# Exploring a minibinder's interface with a cupin barrel protein

The target is a Cupin 2 conserved barrel domain-containing protein from Flavobacteriaceae, possibly one domain of it: MIKKEQISSDYSKIELGKLSNLVENIFQTSPDFKIDGKKFIKDKLELTSCEISFNTMESKTAIPFIHKNKENEEVYIGIKGKGQLLLNDNYVDIEKGAIVRVATDTERTIRNNSKNSFTFIVIQAKENAIEGNTTFDGYGIEKKPN

The starting design is a 75-residue minibinder: VTAEEFLAAVNDPDPPPSIAVTLSDEPGGAEENARKLDVGRALFVELERIAEETGVTSSDEFMRAIARLLKKALQ

Structure prediction before any mutation:
């Protein structure tokens, strides 16, 4: 799968291919993305308000530490396979289509106790940065779409 | 871990290994699993302190360092 990057002051774009095939597209086949099963995109897209990571964990693996965040809440989004978050004293299953918010002071770690790979997205953003109805941040202009 | 070792792990140009550790389901594997998790926990705490002392504030740099140093510690 061919990856393309378009970076300018107006917008940024990268291509990752199908997210359901992320392991094959990113983590197994490309020397340029031969990384630890985690790909951060904030710096590549020049994001200023959030971080997004694309993650894969091999079968029967675990992150070997528990941590918290100082300011950022996180959202975990299951894409393929399944795993478990450990949030304080609670295991929370996460699989394709599951979405889990983790508060800043929640102790967290994650494991893949299954026999297949687990692929997921994590979004970090500063807690309390959003106020009110996010639709209202948008406004119309006098220009017709073509 | 020393500050020099940490900074060397941060600045290593090679791709970092995975930070996730393999756990065994086999009988008798529970003790080795616990050892790996204990090593990881202790290392994270130590490297957080060293990152503050050395002024490393990048998440990417920290994660590269912990992944490399964890792999070394588990060998």
């Amino acid at each position: 799968m061919i990856k393309k990057e378009q970076i300018s002051s107006d917008y940024s774009k990268i291509e990752l291919g199908k997210l359901s095939n992320l392991v094959e597209n990113i983590f197994q086949t490309s020397p340029d993305f031969k990384i630890d099963g985690k790909k951060f995109i904030k710096d590549k897209l020049e994001l200023t308000s959030c971080e997004i990571s694309f993650n894969t964990m091999e079968s029967k693996t675990a992150i070997p530490f528990i941590h918290k965040n100082k300011e950022n809440e996180e959202v975990y989004i299951g894409i393929k396979g399944k795993g478990q978050l450990l949030l304080n004293d609670n295991y929370v299953d996460i699989e394709k289509g599951a979405i889990v918010r983790v508060a800043t002071d929640t102790e967290r770690t994650i494991r893949n106790n299954s026999k297949n790979s687990f692929t997921f997205i994590v979004i970090q953003a500063k807690e309390n940065a959003i106020e009110g109805n996010t639709t209202f941040d948008g406004y119309g202009i006098e220009k017709k779409p073509n | 871990v020393t500050a020099e070792e940490f900074l060397a792990a941060v600045n290593d140009p090679d791709p970092p290994p995975s930070i996730a550790v393999t756990l065994s389901d086999e009988p008798g594997g529970a003790e080795e699993n616990a050892r790996k998790l204990d090593v990881g926990r202790a290392l994270f705490v130590e490297l957080e302190r060293i990152a503050e002392e050395t002024g490393v504030t990048s998440s990417d740099e920290f994660m590269r360092a912990i992944a490399r140093l964890l792999k070394k510690a588990l060998q």

The site includes a target strand around Lys60–Ala62, the following loop bearing Pro64 and Phe65, and a helical patch at Lys34–Asp36. A binder loop runs along the strand, while binder helices 2 and 3 face the target loop.

All structures and binding outcomes here are computed, not measured. Each mutant is built from and compared with the reference, the best design so far.

## Ile19→Thr

Q: Binder loop residue Ile19 rests against target Phe65. Does Ile19→Thr hurt binding?

A: No, it is predicted to be essentially neutral, and the reference stays. Threonine only grazes Phe65 and nearby target residues, suggesting the original contact contributes little.

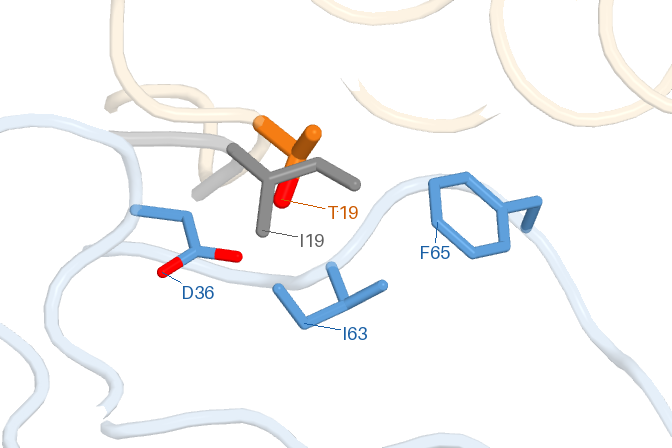
Ile19→Thr near target Asp36, Ile63 and Phe65, with the old side chain gray, the new orange and target residues blue. In every panel, a dashed line is a polar contact in that particular model; some don't hold up in repeat predictions, and the text doesn't count them.

## Pro15→Ala, Leu23→Glu and Ile66→Arg

Q: Binder Pro15 grazes target Lys34, Leu23 meets target Lys60 and Ala62, and Ile66 touches target Phe65. What happens with Pro15→Ala, Leu23→Glu and Ile66→Arg?

A: Predicted binding weakens, and no reliable pose emerges. Charges may suit these hydrophobic contacts poorly, but no single replacement can be blamed.

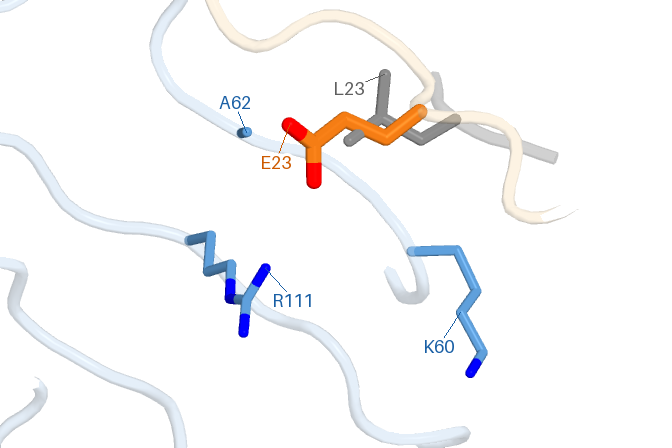
Leu23→Glu near target Lys60, Ala62 and Arg111.

## Ser18→Thr

Q: Binder loop residue Ser18 brushes target Asp36. True or false: Ser18→Thr boosts affinity?

A: False; predicted affinity stays about level, so serine remains. A backbone hydrogen bond forms with target Ile35, without evident benefit.

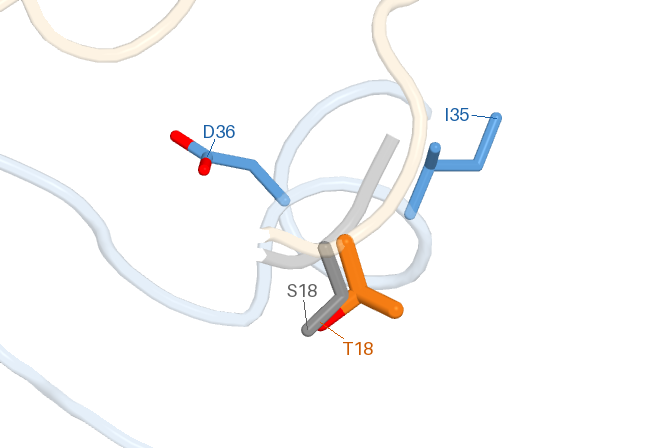
Ser18→Thr beside target Ile35 and Asp36.

## Ala20→Val, Val21→Ala and Phe44→Ser

Q: Binder Ala20 skims the target strand, Val21 meets target Ala62 and Pro64, and Phe44 touches target Phe65 and His67. Do Ala20→Val, Val21→Ala and Phe44→Ser leave the target bound more firmly?

A: No, far less firmly in the prediction, with no dependable pose. Shrinking two hydrophobic side chains may leave the target loop poorly covered.

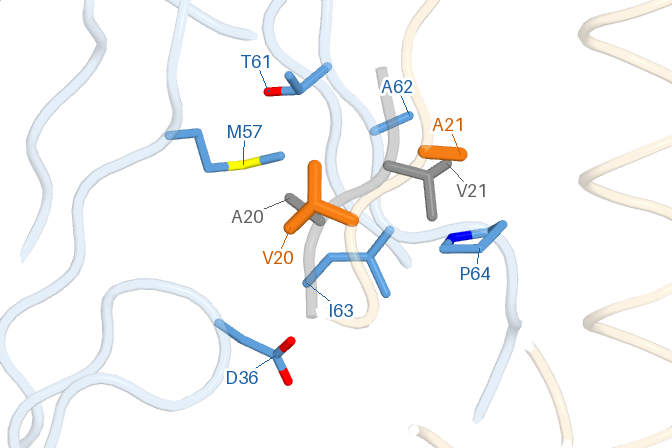
Val21→Ala and Ala20→Val near target Met57, Ala62 and Pro64.

## Pro16→Asp, Leu23→His and Leu70→Pro

Q: Binder Pro16 grazes target Ile35 and Asp36, Leu23 lies along the strand, and Leu70 touches target Pro64. Is a mutant with Pro16→Asp, Leu23→His and Leu70→Pro likely to gain or lose affinity?

A: A large loss is predicted, and the binder's placement is uncertain. Proline may disrupt helix 3, though the other replacements could contribute.

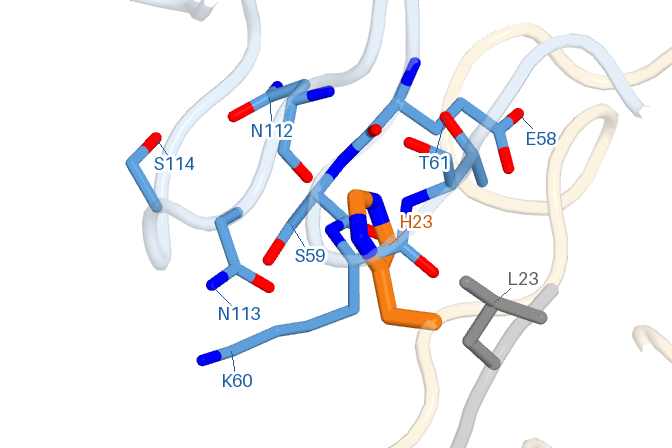
Leu23→His, overlaid on the reference pose, near target Lys60, Thr61 and Asn113.

## Ile66→Tyr

Q: Ile66, on binder helix 3, contacts target Phe65. Does Ile66→Tyr hurt binding?

A: No, it helps predicted binding greatly, and this mutant becomes the reference. Tyrosine reaches both target Pro64 and Phe65, plausibly because its broad ring fits against theirs. Elsewhere, binder Ile19 gains a backbone hydrogen bond with target Ile35 and contacts with target Asp36 and Ile63, while binder Leu70 leaves target Pro64.

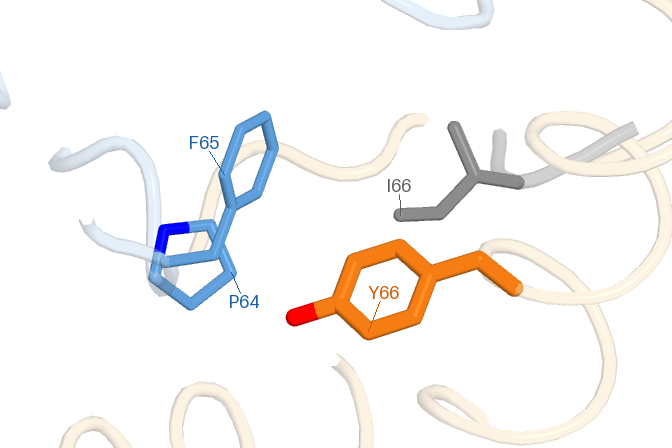
Ile66→Tyr beside target Pro64 and Phe65.

## Leu23→Trp

Q: Binder loop residue Leu23 lies against target Lys60, Thr61 and Ala62, sharing a backbone hydrogen bond with the lysine. What happens with Leu23→Trp?

A: Modelled binding gets weaker. Tryptophan keeps the bond but trades target Thr61 and Ala62 for Arg111, and binder Asp25 loses its packing against target Lys60. The ring may be too bulky here.

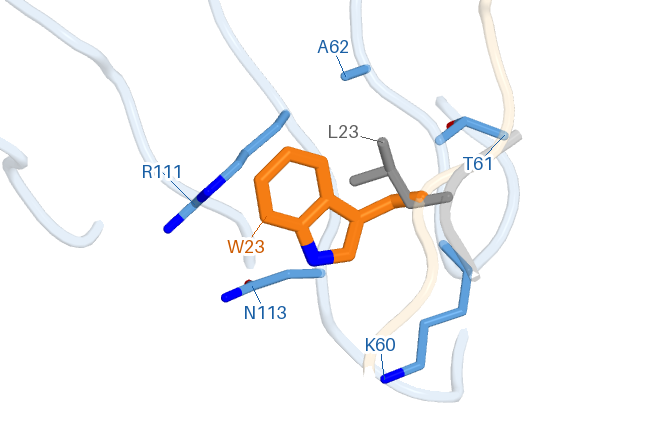
Leu23→Trp near target Lys60, Ala62 and Arg111.

## Leu23→Gln, Gly40→Ala and Ala67→Asp

Q: Binder Leu23 follows the strand, Gly40 skims target Pro64 and Phe65, and Ala67 brushes target Ile35. True or false: Leu23→Gln, Gly40→Ala and Ala67→Asp boost affinity?

A: False; predicted affinity drops sharply, with no convincing pose. Added polarity or crowding near the target loop could be responsible.

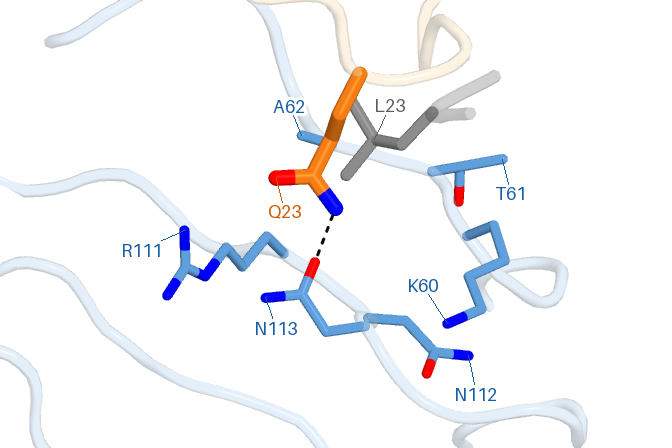
Leu23→Gln near target Lys60, Thr61 and Ala62.

## Ala20→Leu, Glu32→Asp and Met63→Phe

Q: Binder Ala20 touches target Thr61, Glu32 on helix 2 has no steady contact, and Met63 on helix 3 meets target Phe65. Do Ala20→Leu, Glu32→Asp and Met63→Phe leave the target held more firmly?

A: Yes, the prediction is firmer binding, and all three enter the reference. Leucine spans target Met57, Thr61 and Ile63, while phenylalanine keeps the Phe65 contact. Binder Ser18 gains a hydrogen bond to the target's Ile35 backbone and binder Leu70 regains target Pro64, though binder Ile19 leaves target Ile63. Fuller hydrophobic packing probably helps, but the credit cannot be divided.

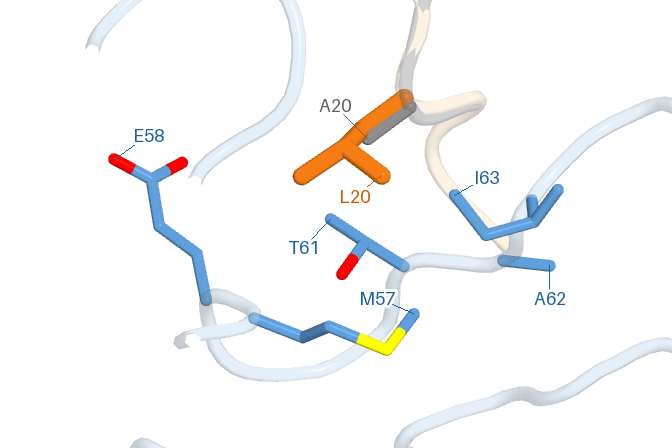
Ala20→Leu near target Met57, Thr61 and Ile63.

## Leu20→Arg

Q: Binder loop residue Leu20 covers target Met57, Thr61 and Ile63. Is Leu20→Arg likely to gain or lose affinity?

A: It is expected to lose affinity. Arginine hydrogen-bonds to the target backbone at Asp36 and Thr56 but leaves Thr61, and binder Ile19 loses its hold on target Ile35 and Asp36. The new bonds apparently cannot offset those losses.

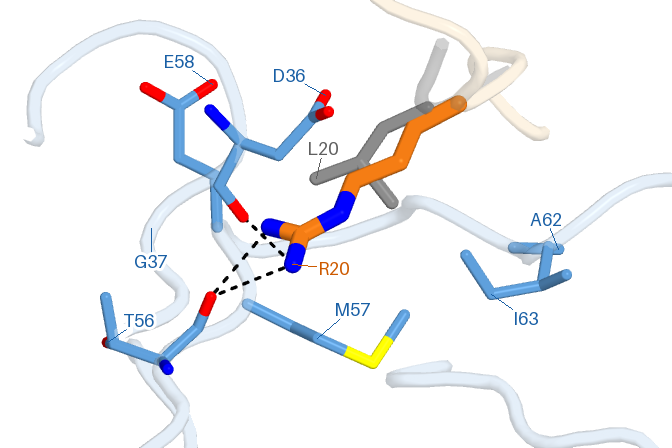
Leu20→Arg near target Asp36, Thr56, Met57 and Ile63.

## Pro16→Asp, Asp25→Glu and Phe63→His

Q: Binder Pro16 rests on target Ile35, Asp25 forms a salt bridge with target Lys60, and Phe63 meets target Phe65. Do Pro16→Asp, Asp25→Glu and Phe63→His hurt binding?

A: Yes, predicted binding suffers badly. The salt bridge survives, but the new aspartate only brushes target Lys34 and histidine scarcely reaches target Phe65. Binder Ile19 also loses its backbone bond. Reduced nonpolar packing is a plausible cause.

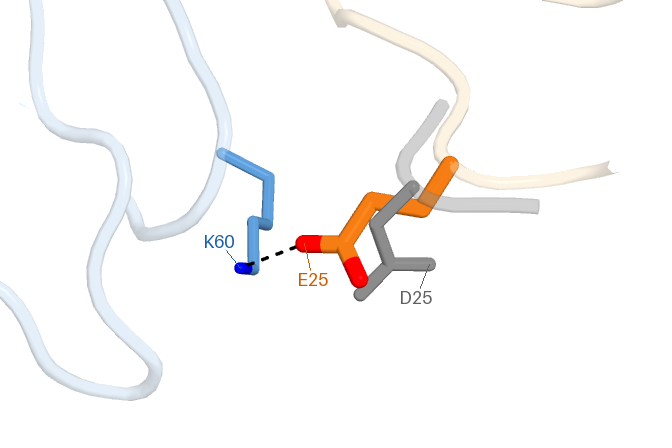
Asp25→Glu beside target Lys60.

## Ser18→Phe

Q: Binder Ser18 hydrogen-bonds to the backbone of target Ile35. What happens with Ser18→Phe?

A: Computed binding gets much weaker. Phenylalanine merely grazes target Asp36, and binder positions 18 and 19 both lose their bonds to target Ile35. This spot seems to suit a small hydroxyl-bearing side chain, consistent with threonine's earlier neutrality.

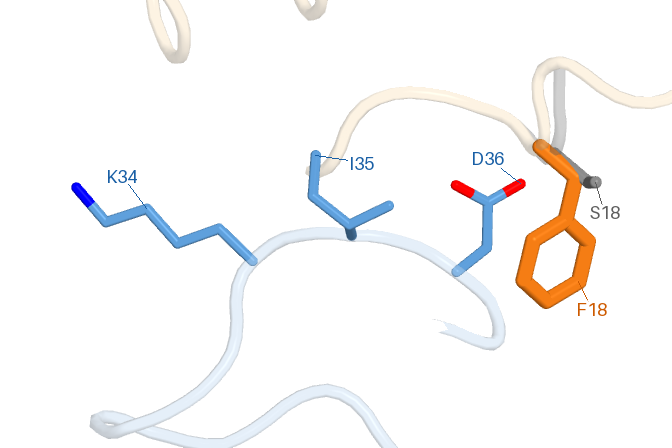
Ser18→Phe near target Lys34, Ile35 and Asp36.

## Leu23→Phe

Q: Binder Leu23 contacts target Lys60, Thr61 and Ala62. True or false: Leu23→Phe boosts affinity?

A: False; predicted affinity falls steeply. Phenylalanine keeps those contacts and adds target Asn113, but binder Ser18 and Ile19 lose their bonds to target Ile35. Accommodating the ring may shift the binder loop.

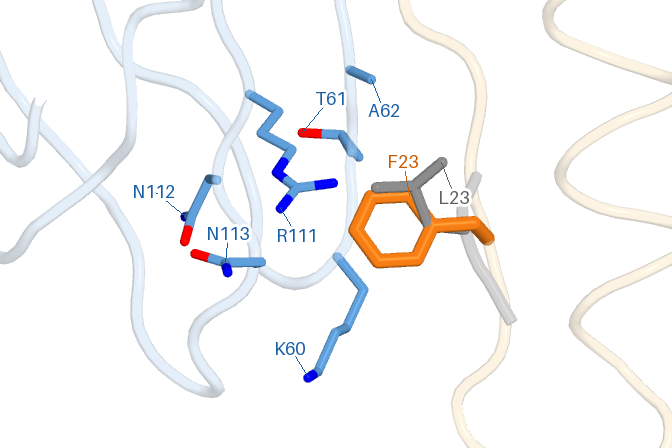
Leu23→Phe near target Lys60, Ala62 and Asn113.

## Val21→Thr, Asp25→Tyr and Leu70→Asn

Q: Binder Val21 and Leu70 touch target Pro64, and binder Asp25 pairs with target Lys60. Do Val21→Thr, Asp25→Tyr and Leu70→Asn give a firmer grip?

A: No, the modelled grip is far looser. Threonine preserves valine's contacts, but tyrosine forfeits the salt bridge and asparagine has no steady partner. Contacts with target Ile35 also disappear. These losses probably outweigh new contacts with target Phe40 and Asn113.

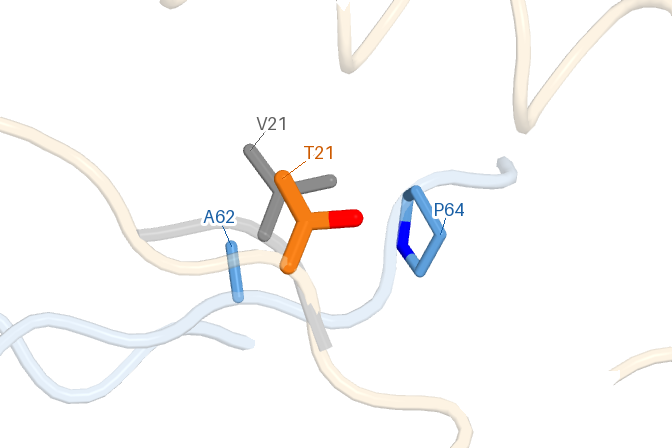
Val21→Thr beside target Ala62 and Pro64.

## Leu70→Lys

Q: Leu70, on binder helix 3, leans on target Pro64. Is Leu70→Lys likely to gain or lose affinity?

A: A loss is predicted. Lysine still reaches the proline, but binder Ser18 loses its hydrogen bond and binder Leu20 leaves target Met57. A charge at this nonpolar contact may unsettle the wider fit.

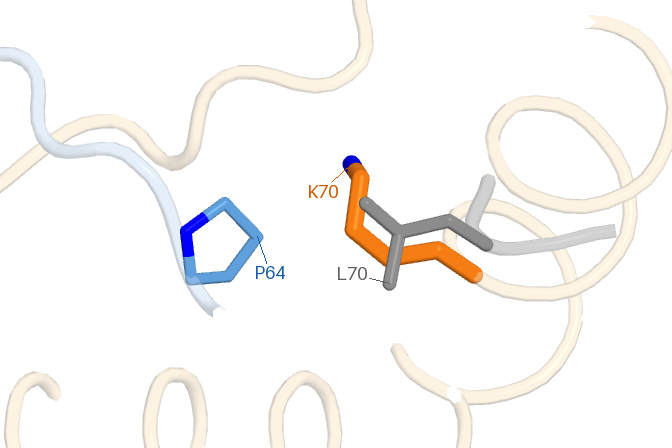
Leu70→Lys beside target Pro64.

## Phe63→Pro

Q: Binder Phe63 sits against target Phe65. Does Phe63→Pro hurt binding?

A: Yes, predicted binding suffers greatly. Proline makes no lasting target contact, and binder Pro16, Ser18 and Ile19 lose interactions with target Ile35. Both removing the aromatic ring and distorting helix 3 could matter.

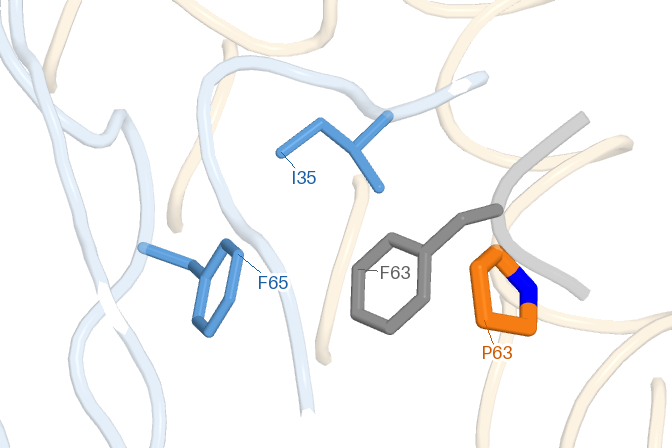
Phe63→Pro near target Ile35 and Phe65.

## Asp25→Trp

Q: Binder loop residue Asp25 forms a salt bridge with target Lys60. What happens with Asp25→Trp?

A: Predicted binding weakens. Tryptophan touches target Lys60, Arg111 and Asn113, but the salt bridge and the hydrogen bonds to target Ile35 vanish. Extra surface seems a poor substitute for those polar interactions.

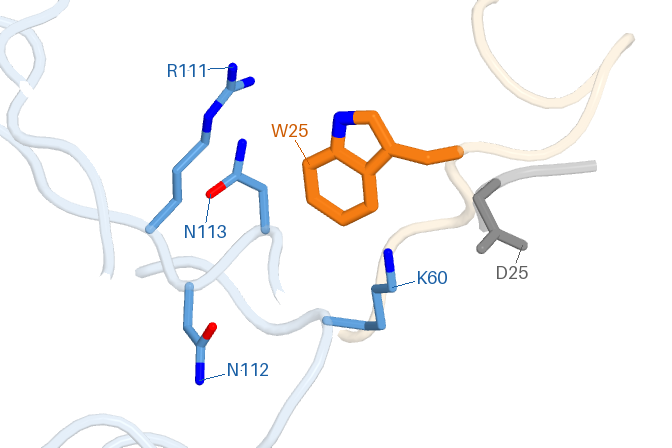
Asp25→Trp near target Lys60, Arg111 and Asn113.

## Ser18→Gln, Val21→Pro and Phe44→Leu

Q: Binder Ser18 bonds to target Ile35, Val21 pairs backbones with target Ala62, and Phe44 touches target Phe65. True or false: Ser18→Gln, Val21→Pro and Phe44→Leu boost affinity?

A: False; computed affinity plunges, and no trustworthy pose emerges. Proline lacks an amide hydrogen and could break the backbone pairing, although its effect is not isolated.

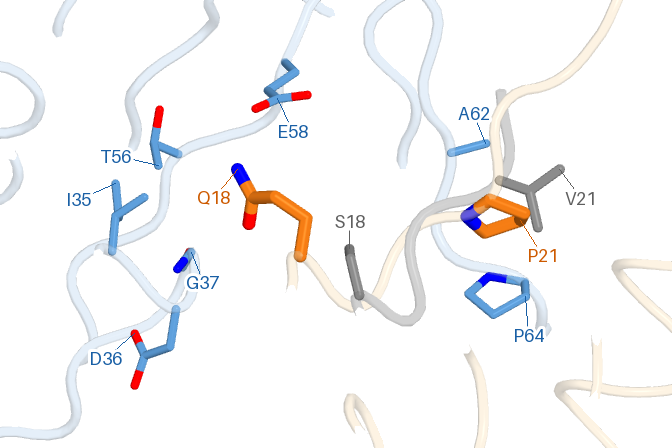
Val21→Pro and Ser18→Gln near target Ile35, Ala62 and Pro64.

## What this target wants from a binder

The best design carries Ala20→Leu, Glu32→Asp, Met63→Phe and Ile66→Tyr. Its interface is confidently modelled, and it is predicted to bind far better than the start.

Its sequence is: VTAEEFLAAVNDPDPPPSILVTLSDEPGGAEDNARKLDVGRALFVELERIAEETGVTSSDEFFRAYARLLKKALQ

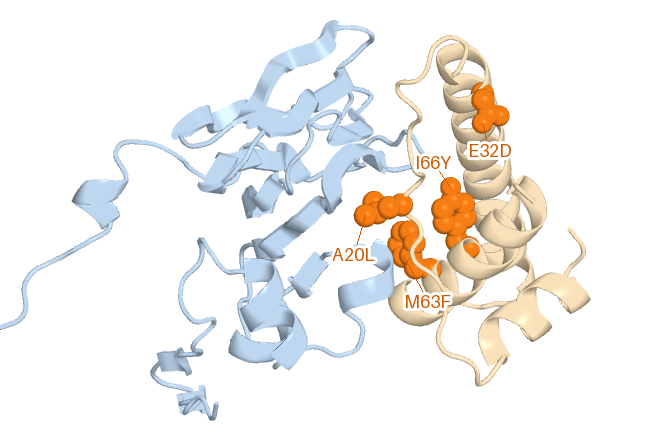
The final complex, with the target pale blue, the binder pale orange and changed side chains as orange spheres.

The predictions favor hydrophobic cover around target Pro64 and Phe65. Binder Tyr66 is the clearest individual gain, joined there by aromatic Phe44 and Phe63 and aliphatic Val21, Leu37 and Leu70. Binder Arg41 adds a backbone bond to target Pro64.

Along the target strand, they favor backbone pairing through binder Val21 and Leu23, leucine side chains at binder positions 20 and 23, and an acidic residue at 25 facing target Lys60. At target Ile35, they favor a small polar residue at binder position 18 and an intact backbone bond from binder Ile19, which many weaker mutants lose.

The modelled results argue against aromatic rings at binder positions 18, 23 and 25, positive charges at 20 and 70, and proline in helix 3. A new local contact can cost others farther away, so each replacement needs checking across the whole interface.